Engineer: The target is a bacterial HTH tetR-type domain-containing protein: MGRKPTITRETLLDAAEAIVRAEGPQGLTIDQLAKAAGISKGGVQYSFASKDALVKALVDRWTDRFDQMLEPDRAASPAEFVRRYIAALRSSQNAMDAKMAGLMIAYIQNPENLSQTRAWYRSIFDRLSGDAPEAEAARVAFLAVEGLFLMQIIGLSEDGIPSSLLDDVERVLSRLLDRPL

The starting design is a nanobody: DVQLVESGGGLVQPGGSLRLSCAASGRTSGISAAGWFRQAPGKAREFVVAIVSDVVFNDAVSLEGRFTISRDNAKNTVYLQINSLRPEDTAVYYCASSVRLSPSRVGEEDYYSYWGQGTLVTVSS

The two are predicted to dock like this:
């Protein structure tokens, strides 16, 4: 019999996200994570010395995943950037789930995590800035998508973000670009 | 295609203050993050402080709040205010910038795409 696999940091973060989705962020504790992962409390604490460290790692993971998918070093117009964002959401359920869990945590548990989330959003809006009709349309489309996240977080939806609503946002964005106000 | 130029270094007495500037030129759109690093003689380069959009990230415990970053977007310039200078603050200070959106790795050198050549701060009586 070969060596047993060790629990990875990423596996613990996956379990933590699942707890947040199923139980809300108040259900996330070191004890609950240890039970869900089938390891000791000390095993969890080897990877995450405190709940604050665990929460920070969850927020870092979702912002890092979107950073990779959005390719911020490639030039893009505001509309191209938002289309890239919508494409990232369609292509990765893991990225969408990580963002959902991270936003739920930021809302409820730790103002320090608001700083990291806030920096990410402010950096997005910096890229969508300007008075041109394209930039205005891009900001509206982005806010519409973020509204879908908010509705999920506050419990008005239980099934994630429907692809049909992302289709609607993208279609409206295209119409605004074709027929500027 | 972005150029960073630090200025404001020099010789200062212990307990003094100094303001470093980092002027950016070239294609600066999309740059959302700026950081300051320093390298003392014979030491590895180390993170001091960063700003991502308008949010500051630092190691406040190790720096005791003596280092303050600020940004003037109209001038494309980032500042580092250093107060209560000590001999161990003697180093070359580097400005760096990044297009990355996530702040998770602001303390790491490979987070940054562009670097200045540095400005020397010497703290001695």
């Amino acid at each position: 019999m070969g060596r047993k696999p060790t629990i990875t940091r990423e596996t613990l973060l996956d379990a933590a996200e699942a707890i947040v989705r199923a139980e809300g962020p108040q259900g996330l504790t070191i004890d609950q994570l240890a039970k869900a992962a089938g390891i000791s409390k000390g095993g969890v604490q080897y990877s995450f010395a405190s709940k604050d460290a665990l929460v920070k790692a969850l927020v870092d993971r979702w912002t890092d995943r979107f950073d990779q998918m959005l390719e911020p070093d490639r030039a893009a117009s505001p509309a191209e950037f938002v289309r890239r964002y919508i494409a990232a959401l369609r292509s990765s359920q893991n990225a969408m789930d990580a963002k959902m869990a991270g936003l739920m945590i930021a809302y409820i548990q730790n103002p320090e995590n608001l700083s990291q989330t806030r920096a990410w959003y402010r950096s997005i809006f910096d890229r969508l800035s300007g008075d041109a009709p394209e930039a205005e349309a891009a900001r509206v489309a982005f806010l519409a998508v973020e509204g879908l996240f908010l509705m999920q977080i506050i419990g008005l939806s239980e099934d994630g973000i429907p692809s049909s609503l992302l289709d609607d946002v993208e279609r409206v964005l295209s119409r605004l670009l074709d027929r500027p106000l | 295609d972005v150029q960073l130029v630090e200025s404001g270094g020099g010789l200062v007495q212990p307990g003094g203050s100094l303001r470093l500037s980092c002027a950016a030129s070239g294609r600066t759109s999309g740059i959302s993050a700026a950081g300051w690093f320093r390298q003392a003689p014979g030491k590895a380069r180390e993170f001091v402080v960063a700003i991502v959009s308008d949010v500051v990230f630092n190691d406040a415990v190790s720096l005791e709040g003596r280092f303050t970053i600020s940004r003037d977007n109209a001038k494309n310039t980032v500042y580092l205010q250093i107060n209560s200078l000590r001999p161990e603050d003697t180093a070359v200070y580097y400005c760096a910038s990044s297009v990355r959106l996530s702040p998770s790795r602001v303390g790491e050198e490979d987070y940054y795409s562009y670097w200045g050549q540095g400005t020397l701060v010497t703290v001695s009586s």

How does it sit?

Analyst: The structures and every effect on binding are judgments from structure prediction, not measurements. Numbering runs sequentially along each chain, without an antibody scheme.

The nanobody covers a mostly helical surface. In CDR2, V52, V55 and F57 gather around target A119, S53 hydrogen-bonds to target D126, and D54 forms a salt bridge with target R122. In CDR3, V99 rests on target P72 and D73, L101 lies among target L70, P72 and I124, and P103 meets target Q116 and A119. Binder S102 and S104 hydrogen-bond to target D64, while the backbones of binder G30 and V99 bond to target R127.

Engineer: What happens with S53K, V99A and R100L in the binder?

Analyst: The candidate underperforms badly in silico. It has no reliable placement, so the new contacts are unknown. The replacements remove the hydroxyl that bonds to target D126 and shrink the side chain against target P72 and D73, but no single one can be blamed.

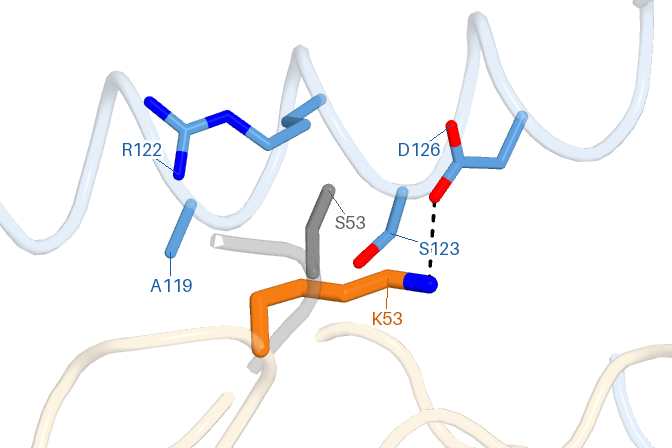
Binder S53K is shown near target R122 and D126, with the old side chain gray, the new one orange and target residues blue. Throughout, dashed lines are the polar contacts of just the one model drawn; the discussion ignores those that don't recur across predictions.

Engineer: And D54Y with S104H?

Analyst: The modelled interface improves, making this the best design so far. Binder Y54 gives up the salt bridge but still lies against target R122. Binder H104 keeps the hydrogen bond to target D64 and now packs against it as well as D60. The larger polar ring may cover that acidic patch better, though the two replacements are not separated.

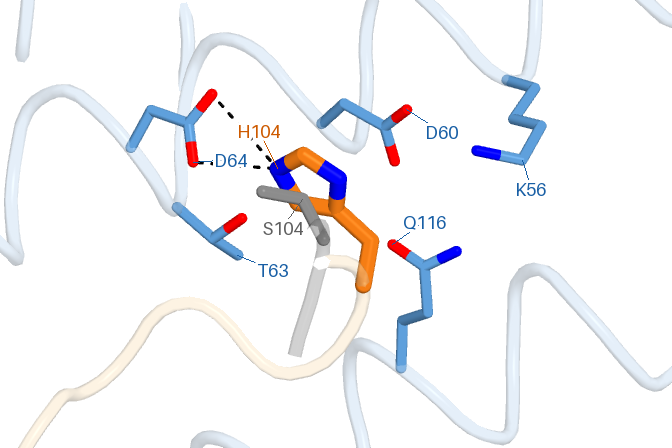
Binder S104H is shown with target D60, T63 and D64.

Engineer: Suppose we add A34T, S53G and V99F.

Analyst: These are computed to be favorable, and all are carried forward. Binder F99 keeps valine's contacts with target P72, D73 and R127, and an aromatic face plausibly suits the proline ring. Binder G53 loses the hydrogen bond to target D126, and T34 makes no lasting contact. Elsewhere, binder R27 gains a bond to the backbone of target D73, while binder R100 loses a salt bridge to that residue. The credit belongs to the set.

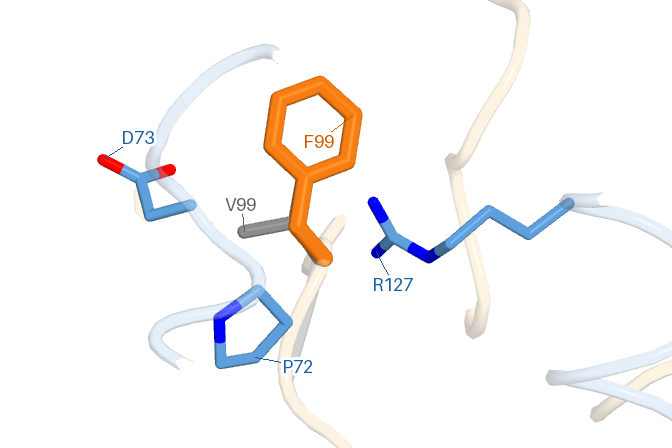
Binder V99F is shown beside target P72, D73 and R127.

Engineer: How about V55I, F99Y and R100Q?

Analyst: Predicted binding is essentially unchanged, so the best design so far stands. Binder I55 touches target R118 and A119 as valine does. Binder Y99 keeps target D73 but loses P72, and binder Q100 trades a salt bridge with target D67 for a hydrogen bond. The effects could each be small, or they could cancel.

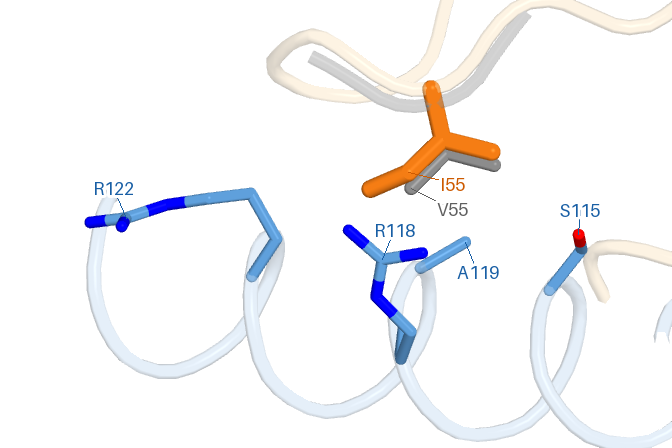
Binder V55I is shown among target S115, R118, A119 and R122.

Engineer: What do S32L and F57V do?

Analyst: They are predicted to weaken binding. Binder L32 gains packing against target A119 and S123, but the short V57 no longer reaches A119. The backbone bond from binder G30 also moves from target R127 to S123. The new packing apparently fails to make up for what is lost.

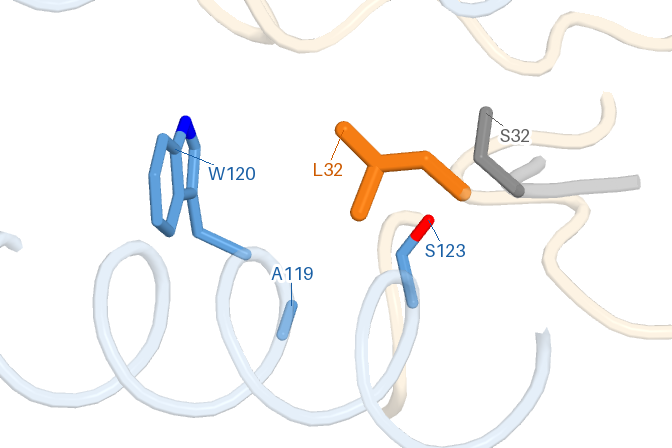
Binder S32L is shown with target A119, W120 and S123.

Engineer: And G53I together with F99D?

Analyst: The calculation strongly disfavors them and settles on no dependable pose. Aspartate would put a negative charge where binder F99 lies against target D73, and isoleucine might crowd target R122 and D126. Both explanations are inferences from the earlier structure.

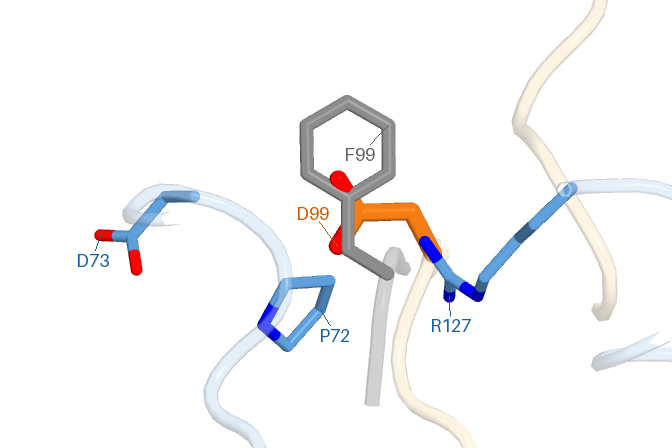
Binder F99D is shown near target P72, D73 and R127.

Engineer: What about G30S, Y54I and F57L?

Analyst: The modelled interface deteriorates. Binder S30 preserves the backbone bond to target R127, but I54 only grazes target R122, and L57 only grazes target S115, Q116 and A119. Loosening both CDR2 contacts with nothing in return is a likely cause.

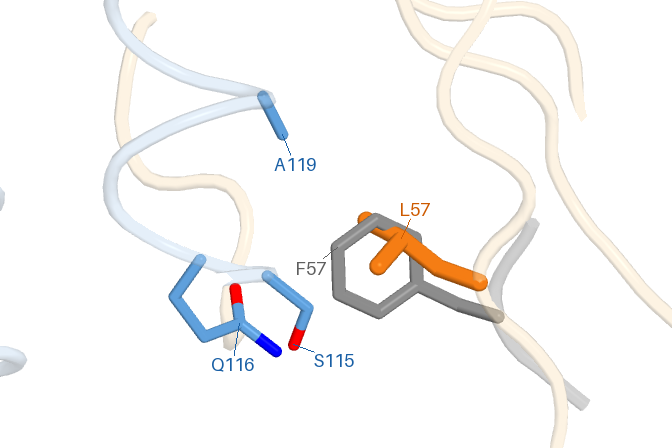
Binder F57L is shown with target S115, Q116 and A119.

Engineer: How does Y54E with F57Y fare?

Analyst: It underperforms in silico. Glutamate could in principle pair with target R122, yet binder E54 hardly meets it. Binder Y57 retains a ring but loses firm contact with target A119, and binder V55 comes away from target R118. Opposite charges nearby do not guarantee a salt bridge.

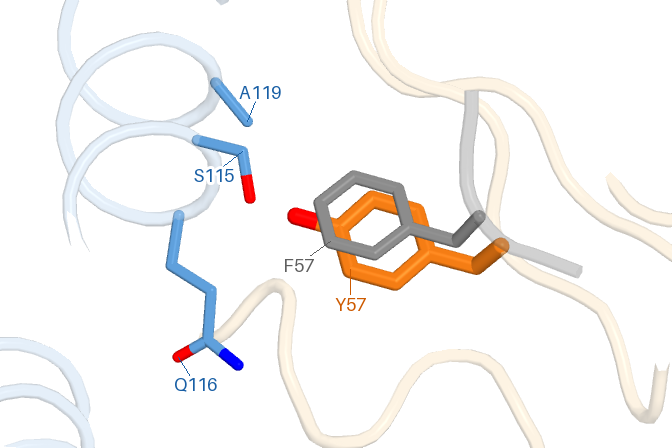
Binder F57Y is shown beside target S115, Q116 and A119.

Engineer: Take G53S, F99V and H104P.

Analyst: That combination is computed to be highly unfavorable, with no trustworthy placement. Binder S53 and V99 both occur in earlier designs that dock, so suspicion falls on P104. Proline cannot reproduce histidine's side-chain hydrogen bond to target D64, and it may distort the loop.

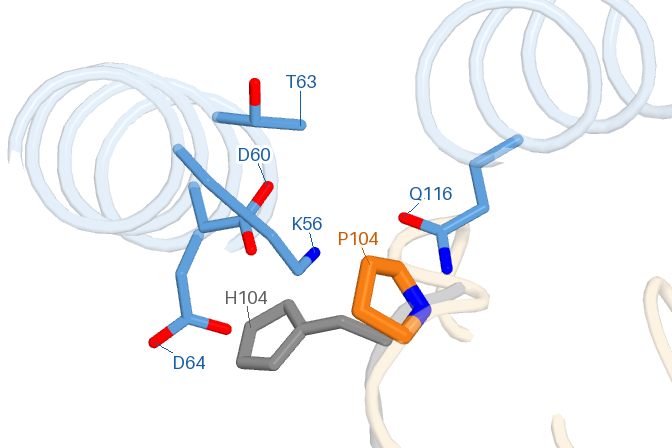
Binder H104P is shown with target D60, D64 and Q116.

Engineer: What comes of S32D, Y54R and F99L?

Analyst: Binding is predicted to weaken sharply. Binder D32 sits close to target D126, and binder R54 close to target R122, so each may be repelled by a like charge. Binder L99 loses target P72, and the salt bridge from framework R71 to target D126 disappears.

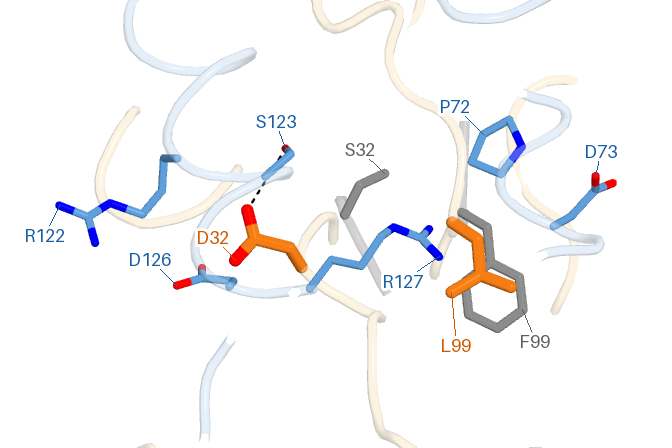
Binder F99L and S32D are shown with target P72, D73, S123 and D126.

Engineer: And Y54G with V55I?

Analyst: This candidate outperforms in silico and becomes the best design so far. Binder G54 scarcely touches target R122, but I55 now packs against it, along with target S115 and A119. Isoleucine does not make that contact in the earlier candidate retaining Y54, so glycine may give its neighbor the room or flexibility to settle there.

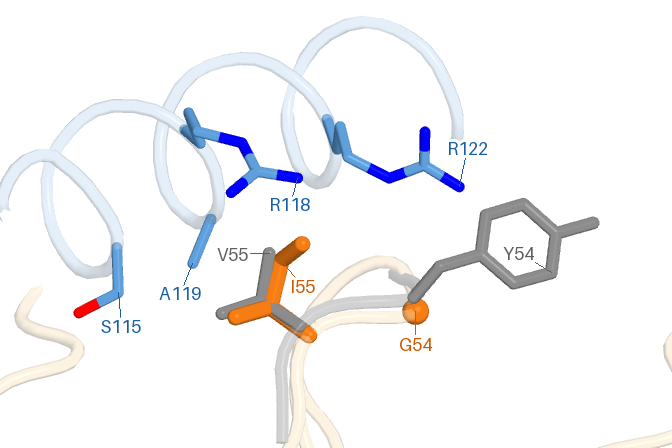
Binder V55I and Y54G are shown with target S115, A119 and R122.

Engineer: From there, what about S32D and L101F?

Analyst: The modelled interface deteriorates severely. Binder F101 reaches additional hydrophobic residues, including target F81 and W120, and binder D32 hydrogen-bonds to target S123. However, D32 again lies near target D126, and binder V52 and F57 lose contact with target A119 and Q116, respectively. Repulsion, the bulkier ring or both may outweigh the added contacts.

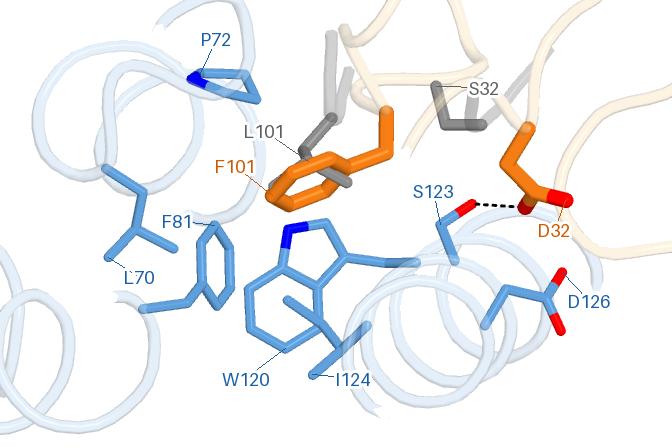
Binder L101F and S32D are shown with target F81, W120, S123 and D126.

Engineer: How do R100N, P103T and H104K turn out?

Analyst: They are heavily disfavored by the calculation. Binder N100 loses the salt bridge to target D67, and T103 loses proline's snug fit against target A119 and W120. Binder K104 stays against target D60 and D64 but lacks histidine's hydrogen bond, suggesting that positive charge alone is no substitute.

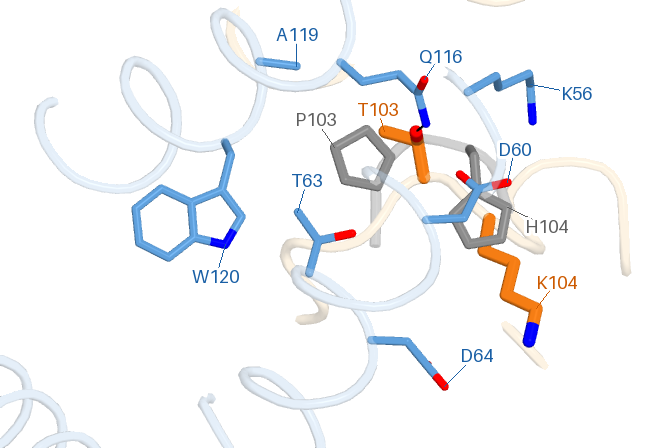
Binder H104K and P103T are shown with target D60, D64, A119 and W120.

Engineer: Consider R27G, V52L and L101G.

Analyst: The candidate underperforms by a wide margin in silico, and the nanobody shifts on the target. Binder G27 loses target D73 and A75, while L52 loses target A119. Binder G101 keeps its backbone bond to target D67 but has no side chain to set against target P72 and I124, which plausibly removes a hydrophobic anchor.

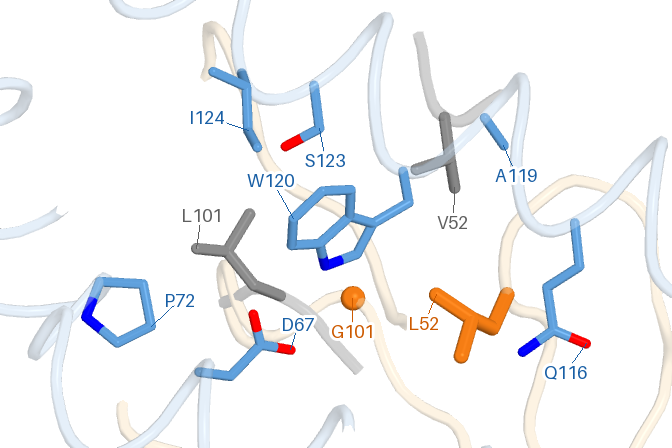
Binder L101G and V52L are shown with target D67, P72, A119 and I124.

Engineer: What about G54T and P103V?

Analyst: The pair is computed to be very unfavorable. Binder T54 only brushes target R122, and neighboring I55 loses its hold there. Binder V103 touches target Q116 and A119 but no longer W120, and binder R100 loses its salt bridge to target D67. Glycine's flexibility and proline's rigidity may each help position nearby residues.

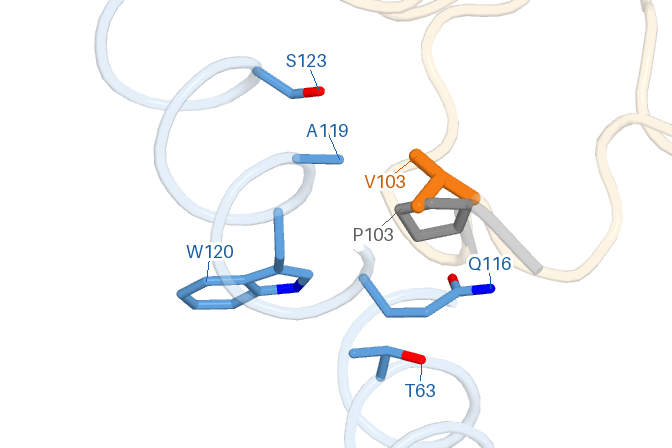
Binder P103V is shown with target Q116, A119 and W120.

Engineer: Which design is best overall?

Analyst: The one carrying A34T, S53G, D54G, V55I, V99F and S104H, which far outperforms the start in silico and has a confidently predicted interface: DVQLVESGGGLVQPGGSLRLSCAASGRTSGISATGWFRQAPGKAREFVVAIVGGIVFNDAVSLEGRFTISRDNAKNTVYLQINSLRPEDTAVYYCASSFRLSPHRVGEEDYYSYWGQGTLVTVSS

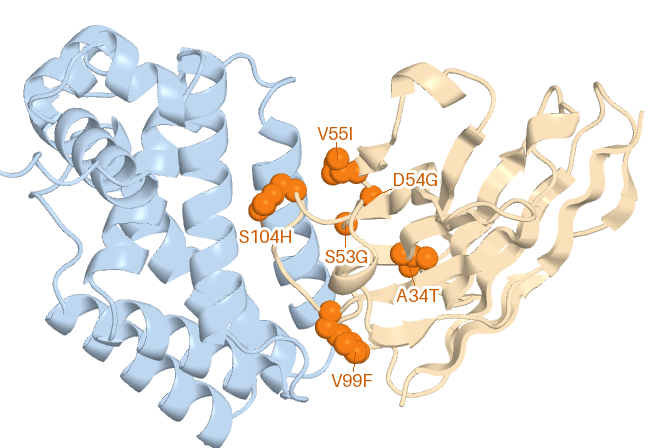
The whole final complex is shown with the target pale blue, the binder pale orange and side chains that differ from the start as orange spheres.

Engineer: So what does this target want from a binder?

Analyst: The replacements come in groups, so individual preferences are inferred. In CDR3, the predictions favor aromatic F99 against target P72 and D73, aliphatic L101 against target P72 and I124, and P103 against target A119 and W120. The target's acidic D60, D64 and D67 suit polar partners, supplied by binder R100, S102 and H104.

In CDR2, they favor glycines at 53 and 54, with hydrophobic V52, I55 and F57 around target A119. Supporting bonds run from binder R27 to target D73, binder G30 to target R127, and binder R71 to target D126.

They disfavor candidates that put acids at binder 32 or 99, arginine at 54 or bulk at 53, and those that replace F57, L101, P103 or H104. Extra contacts are not expected to help when they come with like charges nearby or at the cost of existing packing.